# Side-chain swaps in an antibody Fv against an ESAT-6-like protein

The target is an ESAT-6-like protein from an unclassified Rhodococcus.

Target sequence: MRTDVAHMHATATRVSVLADELWDDVESLRREAEAVMTMDWTGEASDSHAALWQEWVESARAVIGALSGDATLIHRAADQYDAAEVTSASAISKLNMD

Starting Fv, with heavy (HC) and light (LC) chains each numbered sequentially: VH: QVQLQESGAEVMKPGASVKISCKATGYTFTSYRIEWVKQRPGHGLEWIGEINLGRNFPYYNEKFKGKATFTADTSSNTAYMQLSSLTSEDSAVYYCARYRGTLDYWGQGTTLTVSS VL: DIELTQSPATLSVTPGDSVSLSCRASQSIINILHWYQQKSHESPRLLIKYASTLMSGIPSRFSGSGSGTDFTLSINSVETEDFGMYFCQQSYSSVYTFGGGTKLEIK

Predicted complex (target, then binder):
């Protein structure tokens, strides 16, 4: 039971780290792409590329939101499970006091 | 453990330049970005920009282009920010912070005072 | 730039009170908002990332919520060590911005 809770927290931490790494990669690509777009891009072709780039970035942000939300939920579930185990142990202890 | 150690306080005259250092320990230096942040009383926190050490790629807030320049020495795990053509508006506390998705560890801050 | 507006500017409370601090973004930033604490004469400390993920070592009395434009940092039963400045920050756009801060002070 304690090892299950520890495993849940470890998994949530790994998911949180993955969210950080993914967002960092997206930001790095975005910054490099923005530098290219500001050097020599003009006219309609540049505007269309920028719009598609923005849509891609928005999709990546949605994935980050889902991953970070999952990590939070797993941590909260582990805490609730740990609290329930302590309560159950206390209740069993009281029943044995005759 | 993760630590960012900034250089000491500086007192400078208008028109001078200053270089603030940020020495990183306790983690793989090139796996993170270093962010630079300015804090003045009454003006809150302003992001100056960053350097991506793995890609050797500085990126600046437009407001600080021409004012700030970022460099790094990967052999000493040290990032630098140079501020040029100092004015009294540059008087502030300057922080470096480690970034990979968030600014999770911060230096202790470097106080810069620019006065005639 | 994405503006982050924090309210109230100052919040005076007695230890034991529960409080909520607001951060409002000028456009949707989904959940890519982070909360920092800065005590007097110290550097900022990351408390919560991505609106609701509590950082390791931060007391469970701290929590965050919100998405889109409206975000809340909650402190359940404020302790004396919690007094100081609180900032929100977004890394949604290429230009990171911070809120103006909320000062949490003893009544």
């Amino acid at each position: 039971m304690r090892t299950d809770v520890a495993h849940m927290h470890a998994t949530a931490t790994r998911v949180s780290v993955l969210a950080d790494e993914l967002w960092d990669d997206v930001e790095s690509l975005r910054r490099e792409a923005e530098a290219v777009m500001t050097m020599d891009w003009t006219g309609e072709a540049s505007d269309s590329h920028a719009a598609l780039w923005q849509e891609w970035v928005e999709s990546a942000r949605a994935v980050i939101g889902a991953l970070s939300g999952d990590a939070t939920l797993i941590h909260r579930a582990a805490d609730q499970y740990d609290a329930a185990e302590v309560t159950s142990a206390s209740a069993i202890s009281k029943l044995n006091m005759d | 453990q993760v630590q960012l150690q900034e250089s000491g306080a500086e007192v400078m005259k208008p028109g001078a330049s200053v270089k603030i250092s940020c020495k990183a320990t306790g983690y793989t230096f090139t796996s993170y970005r270093i962010e630079w942040v300015k804090q003045r009383p009454g003006h809150g926190l302003e992001w100056i920009g960053e350097i991506n050490l793995g890609r050797n790629f500085p990126y600046y807030n437009e407001k600080f282009k021409g004012k700030a320049t970022f460099t790094a020495d990967t052999s000493s795990n040290t990032a630098y920010m140079q501020l040029s053509s100092l004015t009294s508006e540059d008087s502030a506390v300057y922080y470096c912070a480690r970034y990979r998705g968030t600014l999770d560890y911060w230096g202790q801050g470097t106080t810069l005072t620019v006065s005639s | 730039d994405i503006e982050l507006t924090q309210s109230p500017a100052t919040l005076s409370v007695t230890p034991g009170d529960s409080v909520s601090l607001s951060c409002r973004a000028s456009q949707s930033i989904i959940n890519i908002l982070h909360w920092y604490q800065q005590k007097s004469h110290e550097s900022p400390r990351l408390l919560i990332k991505y609106a609701s993920t509590l950082m390791s070592g931060i007391p469970s009395r701290f929590s965050g919520s919100g998405s889109g434009t409206d975000f809340t940092l909650s402190i359940n039963s404020v302790e004396t060590e919690d007094f100081g400045m609180y900032f929100c920050q977004q890394s949604y756009s290429s230009v990171y911005t911070f809120g103006g801060g909320t000062k949490l002070e003893i009544k």

All the structures and binding effects described here come from computation, and none has been measured.

## The heavy chain around target Arg31

The first swap is HC Arg33 to Lys, in CDR-H1, and its predicted effect is a tighter hold on the target. The arginine forms salt bridges with target Asp24 and Glu27 and lies against Glu27, but it also brings a positive charge close to target Arg31. Lysine keeps the bridge to Asp24, gives up Glu27 and gains a hydrogen bond to target Ser28. Elsewhere, LC Tyr50 loses its hydrogen bond to target Asp20.

The like charge near Arg31 remains, so the gain may reflect an easier fit of the small ammonium group between Asp24 and Ser28. This mutant becomes the parent, the best design so far and the one on which further swaps are made.

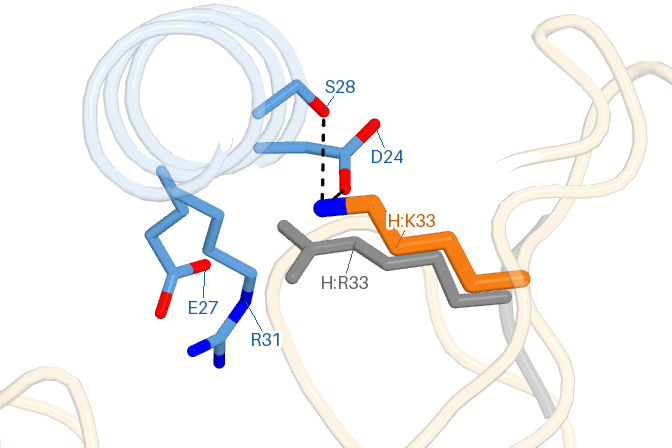
HC Arg33 to Lys, with the old side chain in gray, the new one in orange, and target Asp24, Glu27, Ser28 and Arg31 in blue. Each close-up shows one of several predicted models, with close polar atoms joined by dashes; the discussion ignores those that don't recur across predictions.

The HC Tyr59 to Asn mutant is expected to bind far less avidly than the parent. In CDR-H2, the tyrosine rests its ring against target Arg31 and hydrogen-bonds to target Glu34. Asparagine is shorter and has no ring, so it probably cannot do both jobs. The mutant cannot be placed reliably on the target, however, so its contacts are unknown. HC Tyr59 stays.

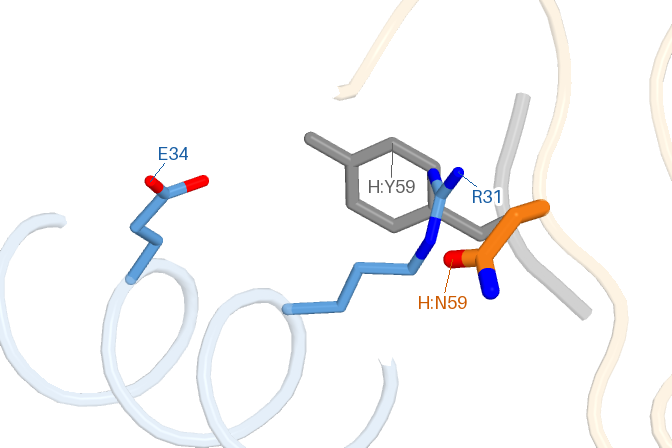
HC Tyr59 to Asn, shown with target Arg31 and Glu34.

## CDR-L2, CDR-L3 and the adjoining framework

Once LC Tyr50 to Met is in the sequence, computed affinity is about the same. This CDR-L2 tyrosine lies against target Ile64 and Ser68, whereas methionine keeps only the Ser68 contact. Hydrogen bonds from LC Asn31 to target Ser68 and from LC Ser94 to target Arg30 also disappear. A flexible nonpolar side chain seems an adequate substitute, although the contacts do not explain why these losses cost so little. The parent is unchanged.

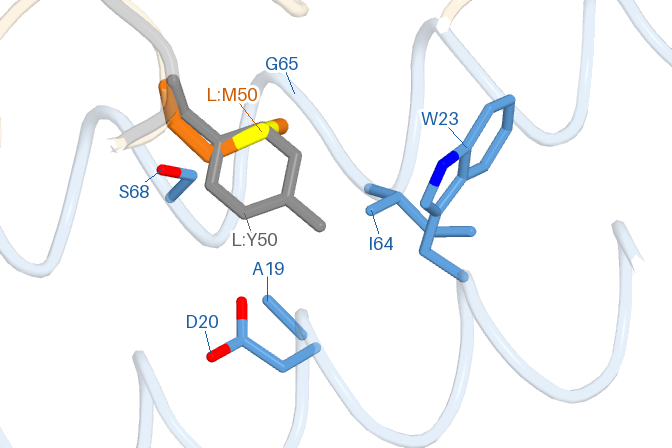
LC Tyr50 to Met, shown with target Asp20, Trp23, Ile64 and Ser68.

The LC Tyr96 to Lys swap, in CDR-L3, seems to do little to predicted binding. In the parent, the tyrosine touches target Glu27 and hydrogen-bonds to both Glu27 and target Arg31. Lysine makes a salt bridge with Glu27 but places its charge near Arg31. Meanwhile, LC Tyr50 regains its hold on target Asp20, and LC Asn31 loses its bond to target Ser68. Where opposite charges sit side by side on a target, attraction to one may be cancelled by repulsion from the other. The swap is not kept.

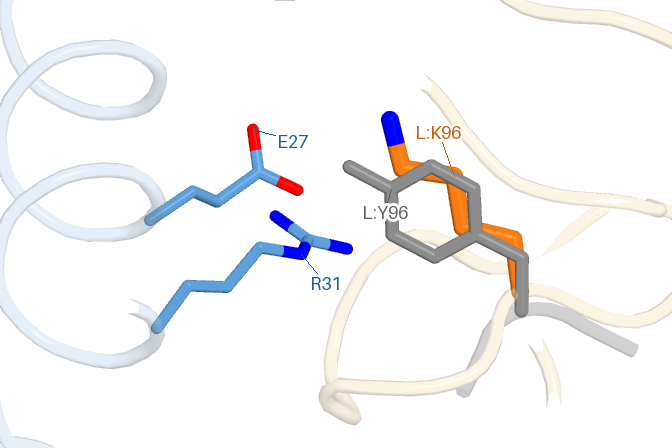
LC Tyr96 to Lys, beside target Glu27 and Arg31.

Following LC Ser52 to Leu, the Fv is predicted to bind about as tightly as the parent. The serine, in CDR-L2, only grazes target Thr72 and Arg76, while leucine is long enough to settle against Thr72. A nonpolar contact in this fairly polar spot probably buries too little surface to matter, and the parent keeps its serine.

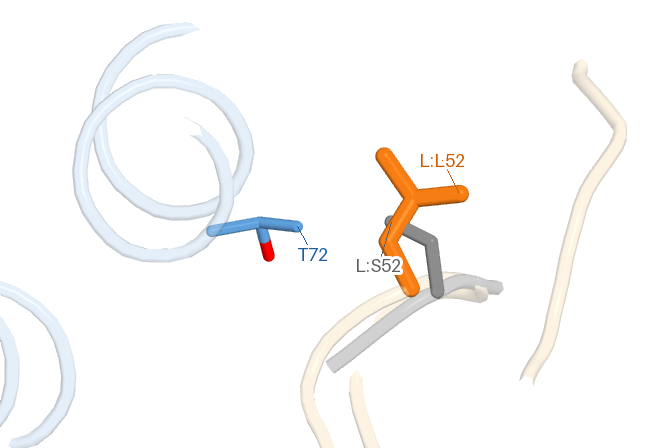
LC Ser52 to Leu, next to target Thr72.

With LC Thr53 to Ser, modelled binding holds steady. Both side chains carry a hydroxyl at the same distance from the backbone, and both hydrogen-bond to target Thr72. The swap removes only a methyl group, which therefore appears to contribute little. With nothing gained, threonine remains.

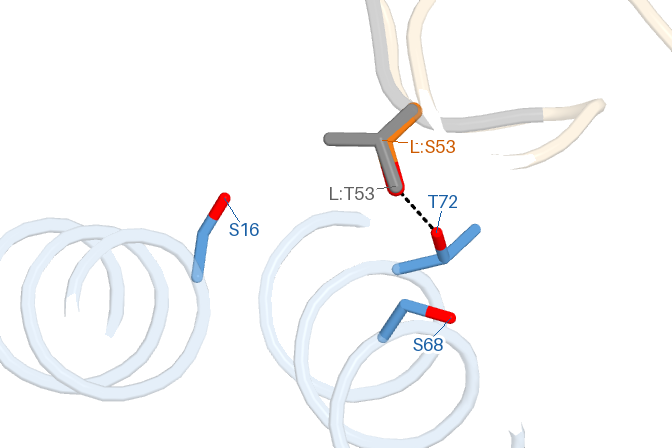
LC Thr53 to Ser, shown with target Ser16, Ser68 and Thr72.

The next swap is LC Tyr50 to Phe, and its computed effect is a firmer grip on the target. Without the hydroxyl, the ring trades its contacts with target Ile64 and Ser68 for target Asp20 and Trp23. Farther away, HC Phe57 comes to touch target Ala35, and LC Tyr96 leans on target Arg31. The hydrogen bonds from LC Asn31 to target Ser68 and from LC Thr53 to target Thr72 are lost.

In the parent, the tyrosine hydroxyl has no hydrogen-bond partner on the target, so removing it may spare the cost of stripping water from a polar group. Methionine also lacks the hydroxyl yet brings no gain, which suggests that the ring contributes too. The mutant, carrying HC Lys33 and LC Phe50, is the new parent.

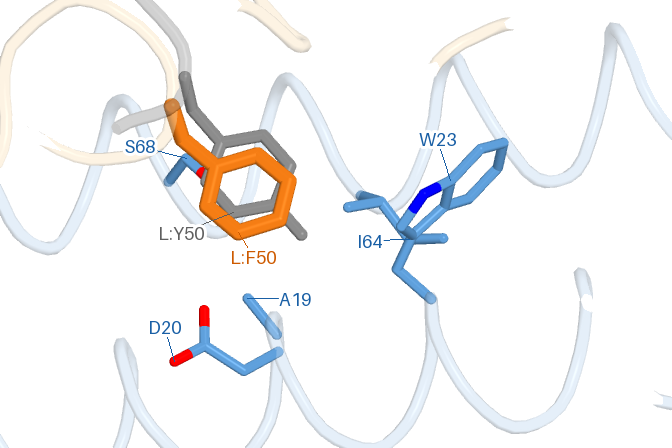
LC Tyr50 to Phe, among target Ala19, Asp20, Trp23, Ile64 and Ser68.

The LC Lys49 to Arg mutant is predicted to bind less avidly than this parent. Although it is a framework residue, the lysine reaches the target, hydrogen-bonding to target Ser16 and lying along target Asp20, with which it forms a salt bridge. Arginine retains only the bridge. HC Lys33 also loses its salt bridge to target Asp24 and its bond to target Ser28, and HC Phe57 leaves target Ala35.

New contacts from HC Arg55, HC Arg100 and LC Ile30 evidently do not compensate. Since the charge is conserved, the likely problem is the bulk and shape of the guanidinium group. Lysine is retained.

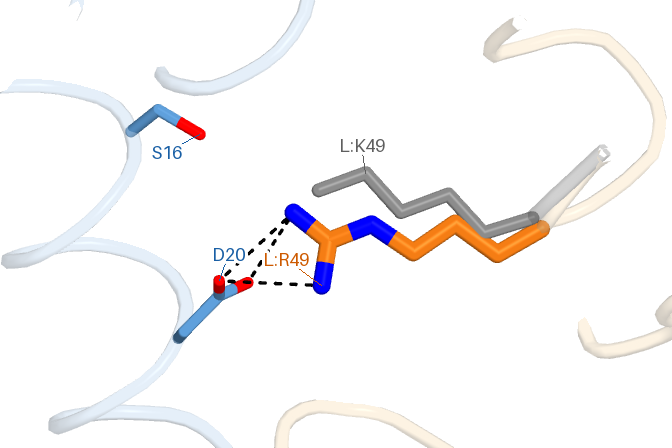
LC Lys49 to Arg near target Ser16 and Asp20, with the old binder superimposed on the new pose.

## The light chain along target Trp23 and Arg61 to Thr72

Once LC Ile32 to Phe is in place, predicted affinity is higher. The isoleucine, in CDR-L1, sits against target Trp23 and Arg61. Phenylalanine keeps both contacts and extends to target Ile64. An indole ring, an isoleucine and the aliphatic stem of an arginine offer a largely nonpolar patch, which the broader side chain plausibly covers better.

Other contacts adjust as well. HC Tyr99 now touches target Asp24, and LC Thr53 recovers its bond to target Thr72. LC Phe50 leaves target Asp20 and rests on Ile64 and Ser68, LC Tyr92 loses a hydrogen bond to target Glu58, and LC Tyr96 draws away from target Arg31. This mutant becomes the parent.

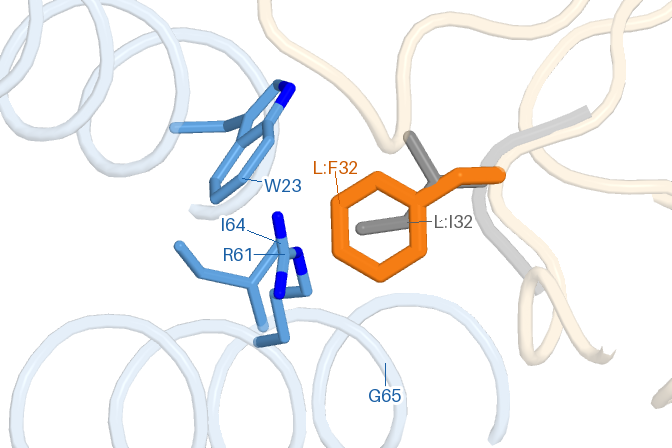
LC Ile32 to Phe, shown with target Trp23, Arg61, Ile64 and Gly65.

The LC Phe32 to Arg swap seems to hurt modelled binding severely. Arginine still touches target Trp23, but it abandons target Arg61 and Ile64 and forms a salt bridge with target Asp24. The Fv shifts on the target. Despite some new contacts, HC Lys33 loses its own bridge to Asp24 and its bond to target Ser28, and HC Tyr99 loses its bond to target Glu27. The new charge appears to uncover the nonpolar patch while competing for an acid that already has a partner. LC Phe32 stays.

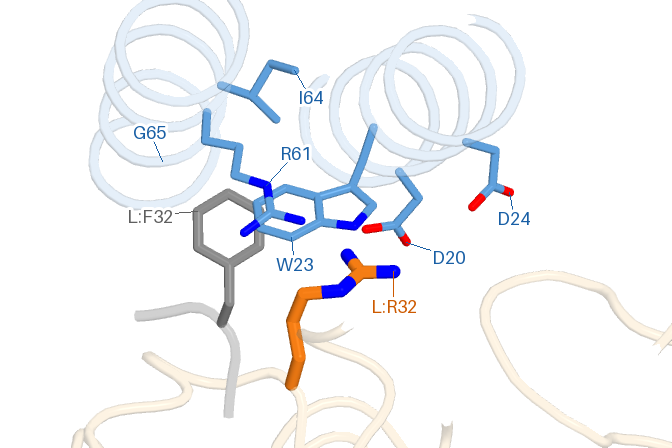
LC Phe32 to Arg, shown with target Trp23, Asp24, Arg61 and Ile64.

Following LC Ile30 to Leu, the Fv is expected to bind much as the parent does. Either isomer lies against target Arg61, and no other contact changes. This CDR-L1 position seems indifferent to where the side chain branches, and the swap is not carried forward.

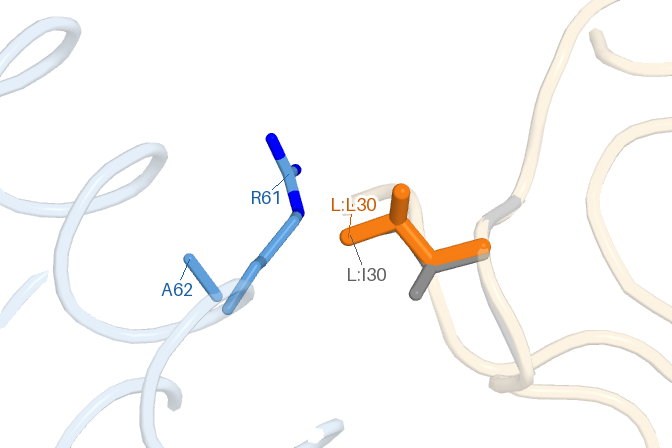
LC Ile30 to Leu, beside target Arg61 and Ala62.

With LC Thr53 to Lys, predicted binding weakens sharply. The hydrogen bond to target Thr72 disappears, and the lysine merely brushes target Ser16, Thr72 and His75. The heavy chain's contacts also rearrange: HC Lys33 exchanges target Asp24 and Ser28 for target Glu27, while HC Arg100 takes over the salt bridge to Asp24. Since serine is tolerated at LC position 53, the site probably suits a short hydroxyl side chain and has no good place for a long, charged one. The parent keeps threonine.

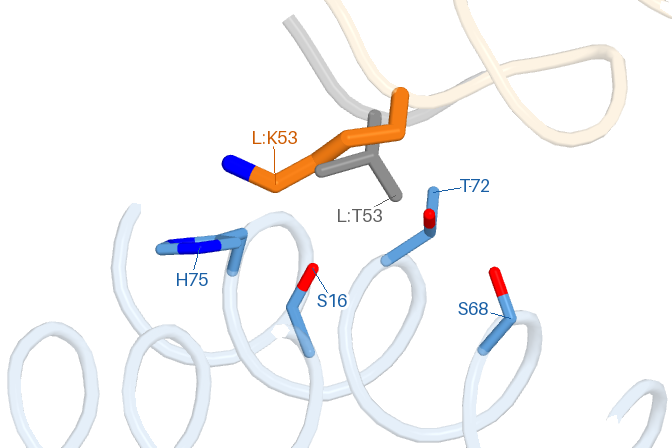
LC Thr53 to Lys, among target Ser16, Ser68, Thr72 and His75.

## Both chains around target Glu27, Arg30 and Arg31

In CDR-H3, the swap is HC Tyr99 to Phe, and the predicted effect is a looser hold. Tyrosine lies against target Asp24 and Glu27 and hydrogen-bonds to Glu27. Phenylalanine cannot make that bond and contacts target Trp23 and Asp24 instead. HC Arg100 and the backbone of HC Gly101 gain polar contacts with Asp24, but HC Lys33 loses its links to Asp24 and target Ser28, and the backbone of LC Ser91 loses its bond to Trp23.

Chemically this is the same swap as LC Tyr50 to Phe, yet the outcome is opposite. The likely difference is that this hydroxyl has a partner on the target. HC Tyr99 is retained.

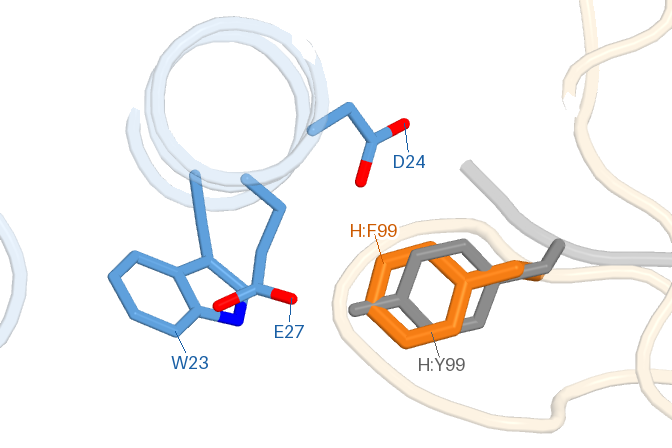
HC Tyr99 to Phe, shown with target Trp23, Asp24 and Glu27.

The LC Tyr92 to His mutant is computed to bind about as avidly as the parent. This CDR-L3 tyrosine rests against target Arg61, and its backbone hydrogen-bonds to target Arg30 and Arg61. Histidine preserves both interactions with Arg61, although the Arg30 bond goes, as does a contact between HC Trp47 and target Arg31. A smaller ring apparently does the main job equally well. The parent is unchanged.

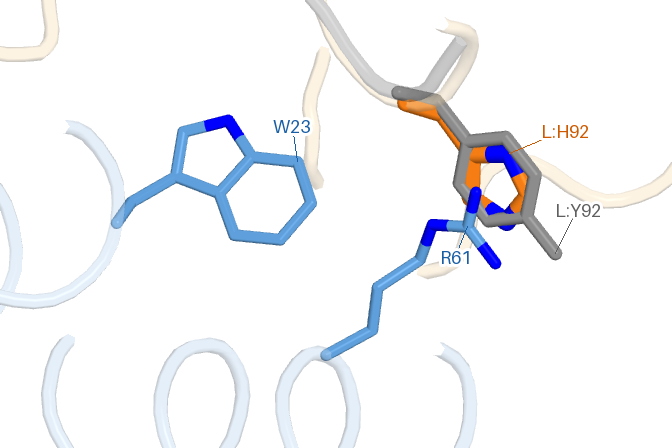
LC Tyr92 to His, near target Trp23 and Arg61.

Once HC Glu50 to Gln is in the sequence, expected affinity is essentially unchanged. The glutamate, in CDR-H2, lies against target Arg31 and forms a salt bridge with it. Glutamine keeps the contact and substitutes a neutral hydrogen bond, while LC Tyr96 replaces HC Trp47 against Arg31. A polar partner of the same size may suffice because an amide costs less to desolvate than a carboxylate. The swap is not kept.

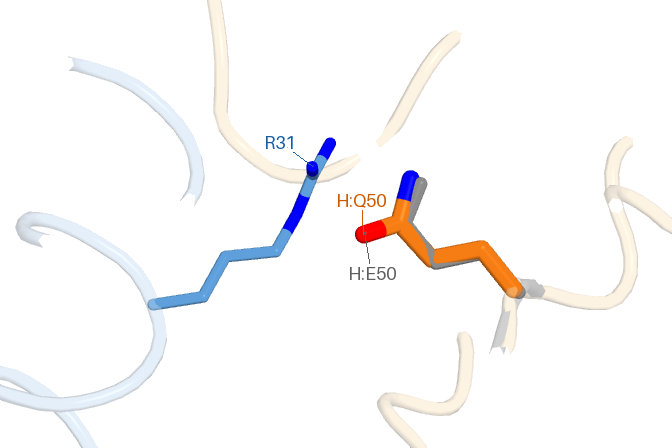
HC Glu50 to Gln, beside target Arg31.

## The interface as a whole

The best design combines HC Arg33 to Lys, LC Tyr50 to Phe and LC Ile32 to Phe. It is predicted to bind far better than the starting Fv, although confidence in its modelled interface is only moderate.

Final Fv: VH: QVQLQESGAEVMKPGASVKISCKATGYTFTSYKIEWVKQRPGHGLEWIGEINLGRNFPYYNEKFKGKATFTADTSSNTAYMQLSSLTSEDSAVYYCARYRGTLDYWGQGTTLTVSS VL: DIELTQSPATLSVTPGDSVSLSCRASQSIINFLHWYQQKSHESPRLLIKFASTLMSGIPSRFSGSGSGTDFTLSINSVETEDFGMYFCQQSYSSVYTFGGGTKLEIK

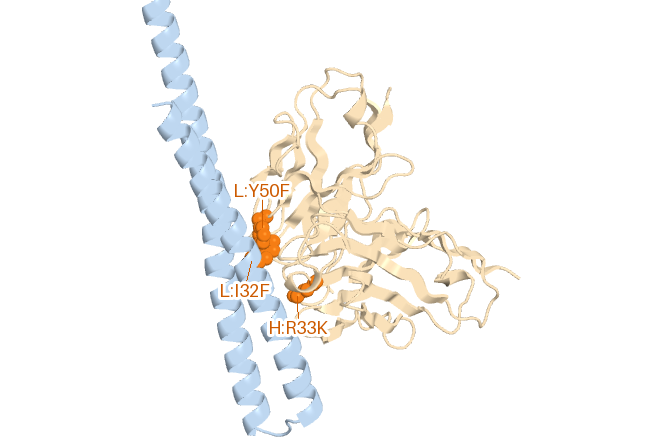
The whole final complex, with the target in pale blue, the binder in pale orange and the side chains that differ from the start as orange spheres.

The predictions favor a binder that covers the nonpolar patch around target Trp23 and Ile64 with plain aromatic rings, using phenylalanine at LC positions 32 and 50. Along the target's charged helix, they favor lysine over arginine at HC position 33, facing Asp24 and Ser28, and at LC position 49, facing Ser16 and Asp20. Tyrosine is preferred where its hydroxyl reaches an acid, as HC Tyr99 does with target Glu27 and HC Tyr59 with target Glu34. LC position 53 does best with a small hydroxyl side chain, threonine or serine, next to target Thr72.

There is more freedom at LC positions 30, 52, 92 and 96 and at HC position 50, where the swaps tried make little predicted difference. The changes to avoid are long, positively charged side chains at LC positions 32 and 53, arginine at LC position 49, asparagine in place of the ring at HC position 59, and loss of the hydroxyl at HC position 99.